Substitutions in a minibinder against a Polyangiaceae cupin

A methionine stands out among the charged residues of a loop near the C-terminus of this target, a cupin domain-containing protein from Polyangiaceae. An 85-residue minibinder meets both that loop and a strand earlier in the chain. All the structures and effects described here are computed, with each design judged at its predicted interface, and none is measured.

Target sequence: MRAPLRPTTSSALFVATALLVLSACAPTQERCAAAPAAAPAPARGGRGEFFLGNARDVVEKNPIGPDEKTKLVPLFENADHTVNVIQTRGAVPAHYHAEHDELVVILEGSGTFTVEGQTRVVKAGDVQVIPRGAVHSYVHDGPGVTVVVSTFSPRFDPKDRIMVDAKK

Starting binder: MKEVEVPIYFKGKMKSKDYLVPEDFSLEDFKKLIKRIITKGRKEFGKNIPKDEDVDLAQLTFEDEDGKTNSAYLTKEEVLEIVNS

Structure prediction before any mutation:
Amino acid sequence: MRAPLRPTTSSALFVATALLVLSACAPTQERCAAAPAAAPAPARGGRGEFFLGNARDVVEKNPIGPDEKTKLVPLFENADHTVNVIQTRGAVPAHYHAEHDELVVILEGSGTFTVEGQTRVVKAGDVQVIPRGAVHSYVHDGPGVTVVVSTFSPRFDPKDRIMVDAKK
Amino acid sequence: MKEVEVPIYFKGKMKSKDYLVPEDFSLEDFKKLIKRIITKGRKEFGKNIPKDEDVDLAQLTFEDEDGKTNSAYLTKEEVLEIVNS
């Protein structure tokens, strides 16, 4: 269960929304269960269920809908990592993650990726290593969709997506 | 009219879509929008749309009066109350 995101800044339209203070408890998945344990489980957390496959096959089985801007499908998760396949055709507004490092690999698509004010027109094979605190954004350009593999370390929490004013 | 982005998280997945809304779009309007999205998705896609009890979080990204990007969210419990009201 993911805890709710709450605004950290004032907003006249949603000030009443911000009065909701409490988030849900953290998930109990600290130790993801390994496949069957023959011996005593390791003292460290569970490794998670492995993935071996092709991200394009995942996209084919889970295509982004014609009305959808972004679709995220999980590949792997344990306490230390979250790995997703993401399809997007729109703008990802400027934000950062205070508690998570992110790595993004572009598999296909066209657009403009910005990290800490530096901008790159992407192509397949591009890698973005985005340490915590680094402000980043993406704008998809042209027809079709952008497809990426995205990772977070440690396990991602959507509450750790902190918006930054890209306009004045 | 303004655009707002609505990410919905369910079972570790997420989908988002942009919606055109009036400039005076409120929290109550957001709750009504979420109810429509979840209820319509069930009717249009049958069993392939997550049930309301499967939604982890619904989020709204918007630009406030000062031009600053902000966000709000509804928890699973809040979504359940809205859909069942």
């Amino acid at each position: 269960m993911r805890a709710p995101l709450r605004p950290t800044t004032s907003s006249a339209l949603f000030v009443a929304t911000a009065l909701l203070v409490l988030s849900a408890c953290a998930p109990t998945q600290e130790r993801c269960a390994a496949a069957p344990a023959a011996a005593p489980a390791p003292a460290r957390g569970g490794r998670g269920e492995f993935f071996l496959g092709n991200a394009r096959d995942v996209v084919e089985k889970n295509p982004i809908g014609p009305d959808e801007k972004t679709k995220l499908v999980p590949l792997f998760e344990n306490a230390d990592h979250t790995v997703n396949v993401i399809q997007t055709r729109g703008a990802v507004p400027a934000h950062y993650h205070a508690e998570h490092d992110e790595l993004v690999v572009i598999l296909e698509g066209s657009g403009t990726f910005t990290v800490e004010g530096q901008t790159r027109v992407v192509k397949a094979g591009d890698v973005q290593v985005i340490p915590r605190g680094a402000v980043h954004s993406y704008v998809h350009d042209g027809p079709g969709v952008t497809v990426v593999v995205s990772t977070f370390s440690p396990r991602f929490d959507p509450k750790d997506r902190i918006m930054v004013d890209a306009k004045k | 009219m303004k655009e707002v982005e609505v990410p919905i998280y369910f079972k570790g997945k997420m989908k988002s879509k942009d919606y055109l809304v009036p400039e005076d779009f409120s929290l109550e309007d957001f709750k009504k929008l979420i109810k429509r999205i979840i209820t319509k998705g069930r009717k249009e896609f049958g069993k392939n749309i997550p049930k309301d009890e499967d939604v982890d979080l619904a989020q709204l990204t918007f630009e406030d009066e000062d031009g600053k990007t902000n966000s709000a969210y509804l928890t699973k419990e809040e979504v359940l109350e809205i859909v069942n009201s």

The binder's second strand makes backbone hydrogen bonds, through Met14 and Ser16, with target Lys69, Thr70 and Leu72. Its fourth strand lies against the methionine, Met163, and nearby target Asp165. Each design is built on and compared with the reference, meaning the best design so far.

The first design makes T61I in the third strand, where the threonine only grazes target Pro93, Arg161 and Met163. Predicted affinity rises sharply, and this becomes the reference. Ile61 packs against Met163 as the binder shifts, although binder Glu63 loses its salt bridge to target Lys167. Isoleucine keeps threonine's beta branch but is larger and wholly nonpolar, which probably suits the methionine better.

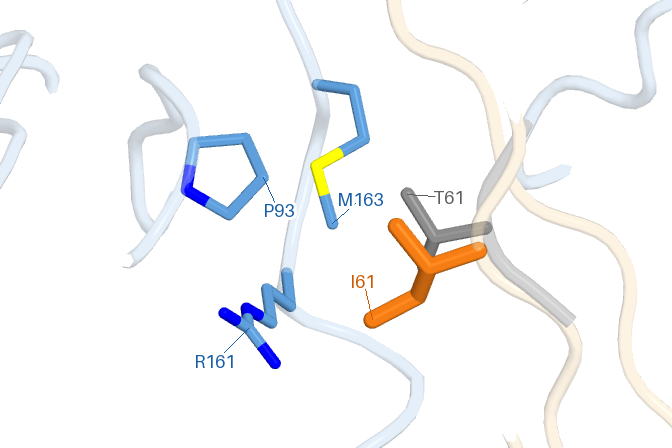
T61I beside target Pro93, Arg161 and Met163, with the old side chain gray, the new one orange and target residues blue. The close-ups each come from a single predicted structure, whose polar contacts are dashed; some don't hold up in repeat predictions, and the text doesn't count them.

Next, K17H, I61M and K68D together replace residues resting on target Asp67, Met163 and Asp165, respectively. The combination is predicted to impair binding severely and is dropped. The binder cannot be placed reliably, so its new contacts are unknown. Asp68 might repel target Asp165, but this design cannot separate the three effects.

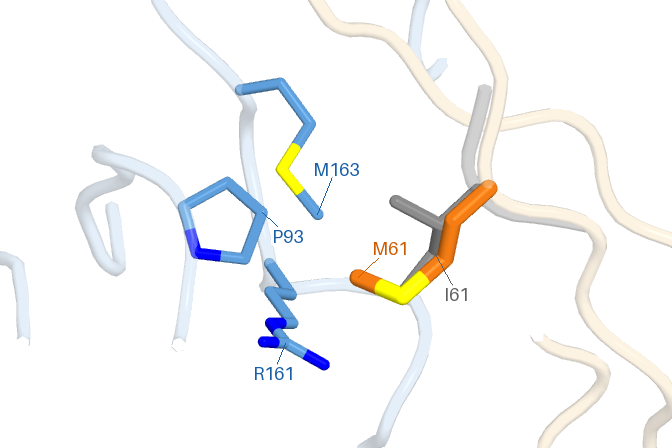
I61M laid onto the reference pose, with target Pro93, Arg161 and Met163.

A72G removes a fourth-strand methyl group that brushes target Thr8. It is predicted to be tolerated, and the reference stands. The pose moves and Gly72 has no lasting target contact, suggesting that the methyl adds little.

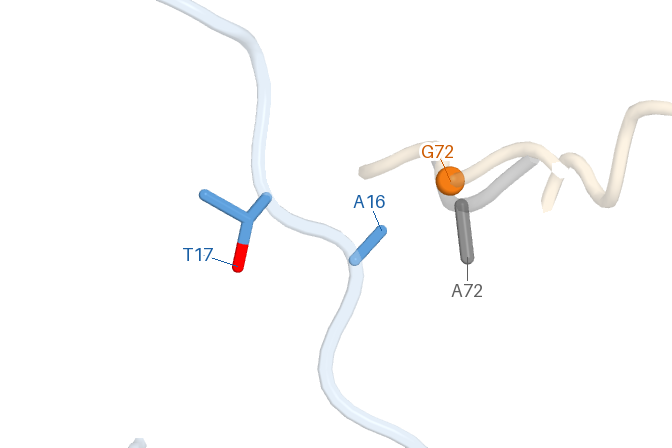
A72G near target Ala16 and Thr17, with the old binder laid onto the new pose.

I61L swaps the isoleucine lying against target Met163 for its isomer. Predicted affinity falls, so Ile61 stays. In a shifted pose, leucine packs against both Pro93 and Met163 of the target, so the contacts alone do not explain the loss. Taken with the threonine result, this may mean that the position favors a side chain that is both nonpolar and beta-branched, a shape well suited to strands.

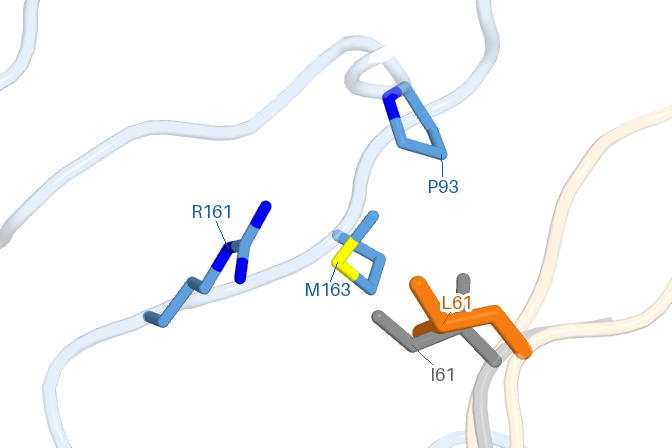
I61L with target Pro93, Arg161 and Met163.

K17H by itself changes the second-strand lysine that rests on target Asp67. This is predicted to be very damaging, and Lys17 is retained. No dependable bound arrangement emerges. Histidine is shorter and mostly uncharged, so it probably cannot match lysine beside an acidic loop. This substitution could be enough to account for the earlier triple's loss.

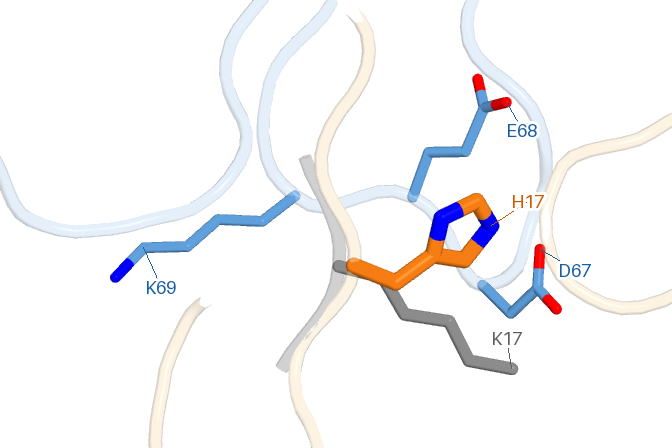
K17H laid onto the reference pose, with target Asp67, Glu68 and Lys69.

D64V replaces a third-strand aspartate that has no consistent target partner. Predicted affinity is about the same, and the substitution is set aside. Valine finds no partner either. The binder shifts and its Lys17 gains packing with target Glu68, to no evident benefit.

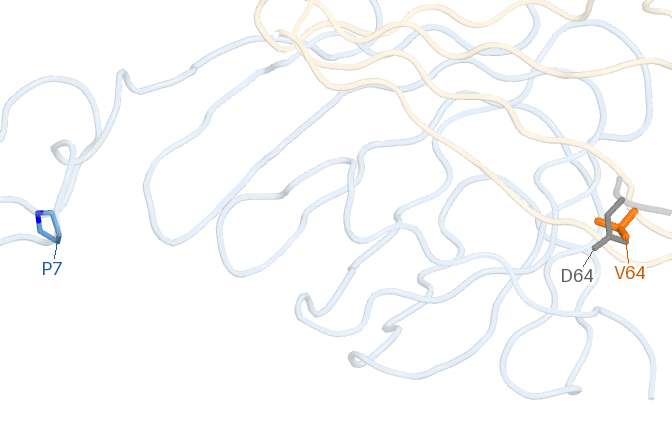
D64V with target Pro7.

K68I puts isoleucine in the fourth strand, where lysine lies against target Asp165. Predicted affinity falls steeply, so Lys68 remains. The modelled placement is too uncertain to read contacts from. Both replacements tried here remove the positive charge, which suggests that a long, basic side chain suits Asp165, though only this design isolates the position.

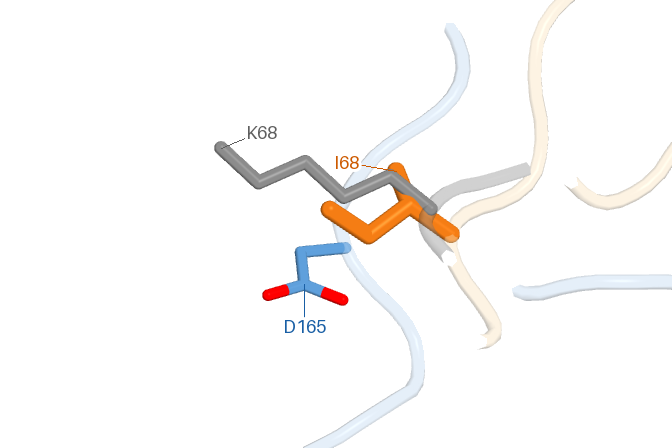
K68I laid onto the reference pose, beside target Asp165.

L60F enlarges a third-strand leucine that packs with target Leu5. It is predicted to impair binding and is not kept. Phe60 holds no stable target contact, perhaps because the rigid ring fits poorly in the space leucine occupies.

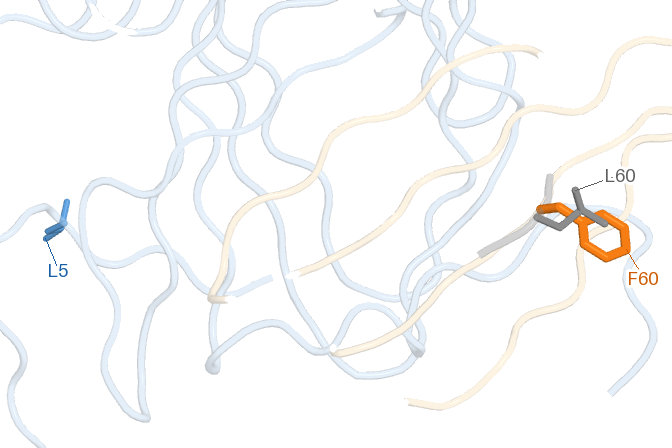
L60F with target Leu5.

K13A trims a second-strand lysine that leans on target Pro74. This is predicted to improve binding, and the reference now carries T61I and K13A. Ala13 only skims target Leu72 and Pro74, so added packing is not the explanation. Possibly it helps to remove a flexible, charged group from beside two nonpolar residues.

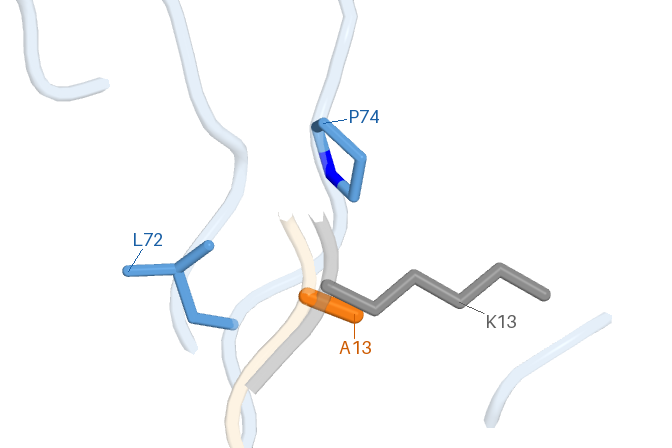
K13A with target Leu72 and Pro74.

Y73N removes the fourth-strand ring that lies against target Lys159. Predicted affinity hardly moves, and Tyr73 stays. Asn73 makes just a glancing contact with target Ser11, so the ring's packing appears dispensable.

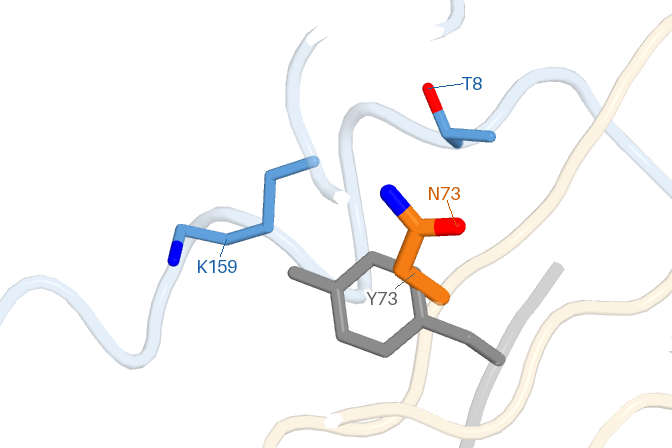
Y73N with target Thr8 and Lys159.

In a binder loop, K11N replaces a lysine in light contact with target Pro74. The change is predicted to be neutral, leaving the reference as it is. The pose adjusts, but Asn11 touches Pro74 just as lightly, as might be expected at the rim of an interface.

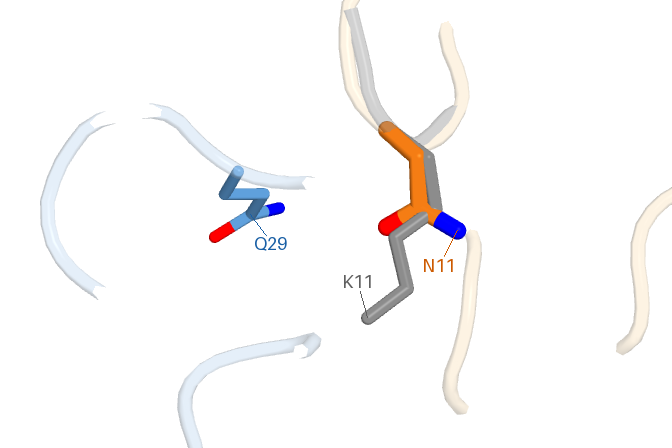
K11N near target Gln29, with the old binder laid onto the new pose.

E65Q neutralizes a loop glutamate with no regular target contact. It is predicted to be tolerated and is not carried forward. Gln65 is equally unengaged, so this charge probably matters little to the interface.

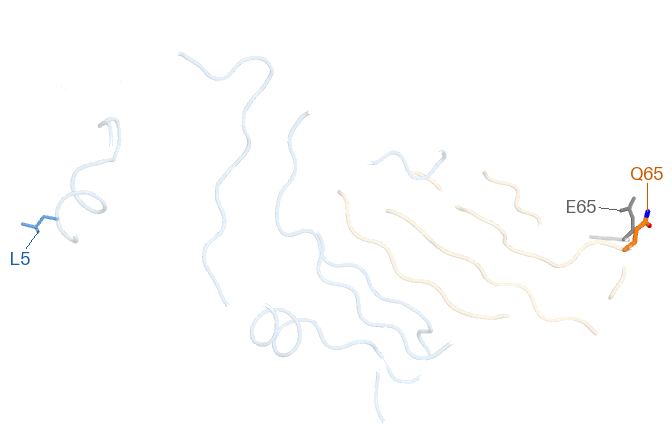
E65Q with target Leu5.

S26N lengthens a loop serine that sits against target Arg2. Predicted affinity stays level, and the reference keeps serine. Asn26 loses the contact, which suggests that this touch on the target's N-terminus contributes little.

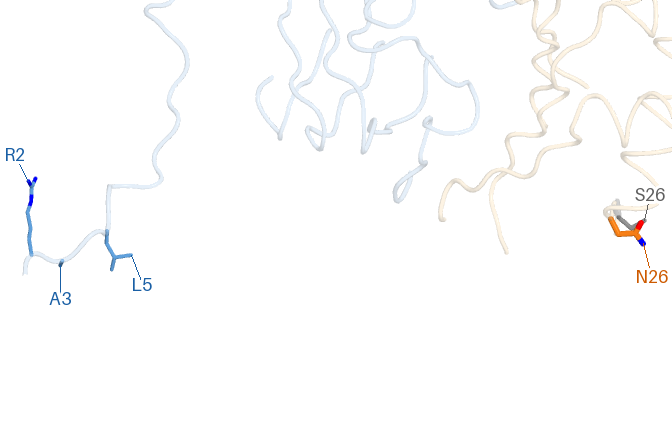
S26N with target Arg2, Ala3 and Leu5.

Another design combines K11N, N70R and Y73N. Beforehand, binder Lys11 grazes target Pro74, while fourth-strand Asn70 and Tyr73 pack against target Pro7 and Lys159, respectively. The set is predicted to leave binding much as it was and is not adopted. Only faint contacts remain: Asn11 with target Ala41 and Pro74, Arg70 with target Met163, and Asn73 with target Lys159. These positions seem permissive, although opposing effects could cancel.

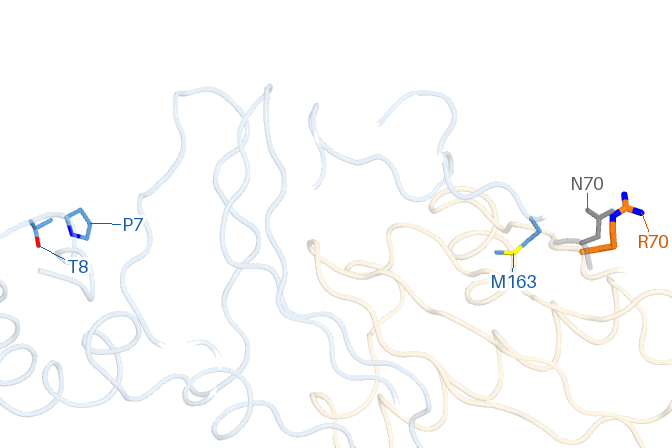
N70R with target Pro7, Thr8 and Met163.

K11N is then combined with K15R and D52A. Binder Lys11 brushes target Pro74, and loop residue Asp52 has no settled partner. Lys15, in the second strand, packs against target Glu68 and Lys71 and forms a salt bridge with the glutamate. The design is predicted to be advantageous, and all three substitutions enter the reference. In the shifted pose, Arg15 keeps the salt bridge and packs against Lys71 despite their like charges, while Asn11 and Ala52 make no lasting target contact. Arginine's broad charged group may engage Glu68 better, but K15R and D52A are not tested separately, so the gain belongs to the set.

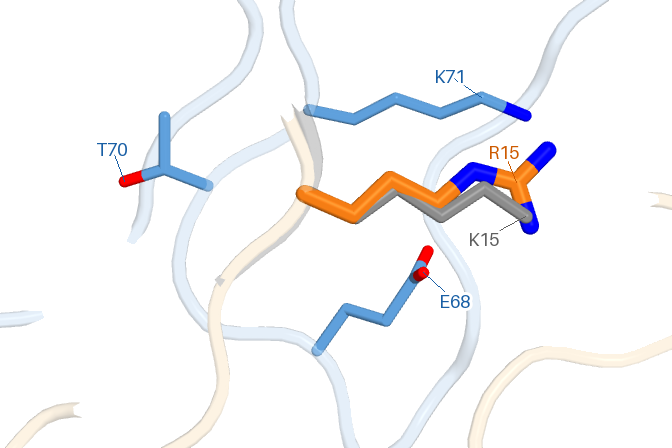
K15R with target Glu68, Thr70 and Lys71.

N70R is tried alone on this reference, where Asn70 lightly touches target Met163. Predicted affinity is essentially unchanged, so asparagine stays. The pose moves, yet Arg70 still only grazes the methionine and apparently finds no use for its charge.

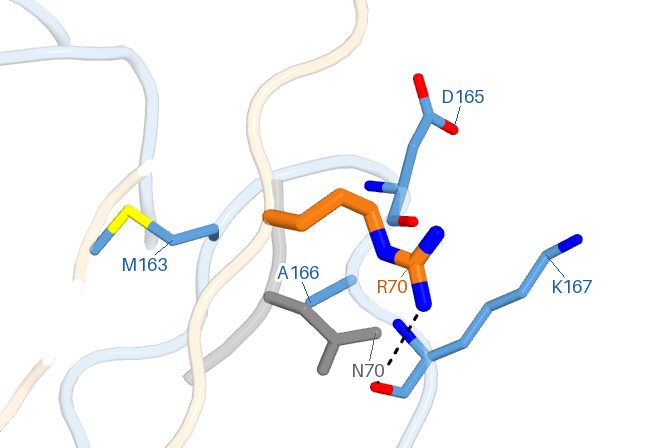
N70R with target Met163, Asp165, Ala166 and Lys167.

The best design overall carries K11N, K13A, K15R, D52A and T61I. It is predicted to bind far better than the start, and its interface is modelled with confidence.

Final binder: MKEVEVPIYFNGAMRSKDYLVPEDFSLEDFKKLIKRIITKGRKEFGKNIPKAEDVDLAQLIFEDEDGKTNSAYLTKEEVLEIVNS

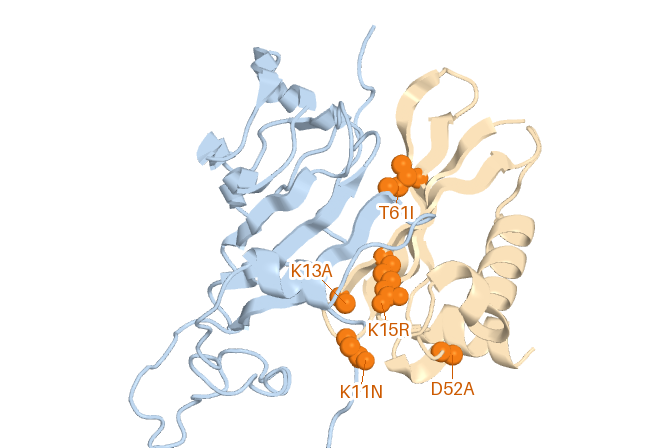
The final complex, with the target pale blue, the binder pale orange and side chains that differ from the start as orange spheres.

For this target, the predictions favor a binder strand that pairs with target Lys69, Thr70 and Leu72 through the backbone of Met14 and Ser16, with complementary charges around it. Binder Arg15 meets target Glu68, Lys17 meets target Asp67, and Glu5 and Asp18 meet target Lys69. At the target's C-terminal loop, they favor nonpolar, beta-branched Ile61 against Met163 and long, basic Lys68 beside Asp165. Binder Tyr9, Leu57 and Thr69 also pack on that loop, though they are untested by substitution, as are positions 5, 14, 16 and 18.

Elsewhere on the binder, the predictions prefer a small alanine to lysine at position 13 and tolerate the substitutions tried at 11, 26, 64, 65, 70, 72 and 73. They argue against leucine at 61 and phenylalanine at 60, and most strongly against giving up the lysines at 17 and 68 that face the target's aspartates.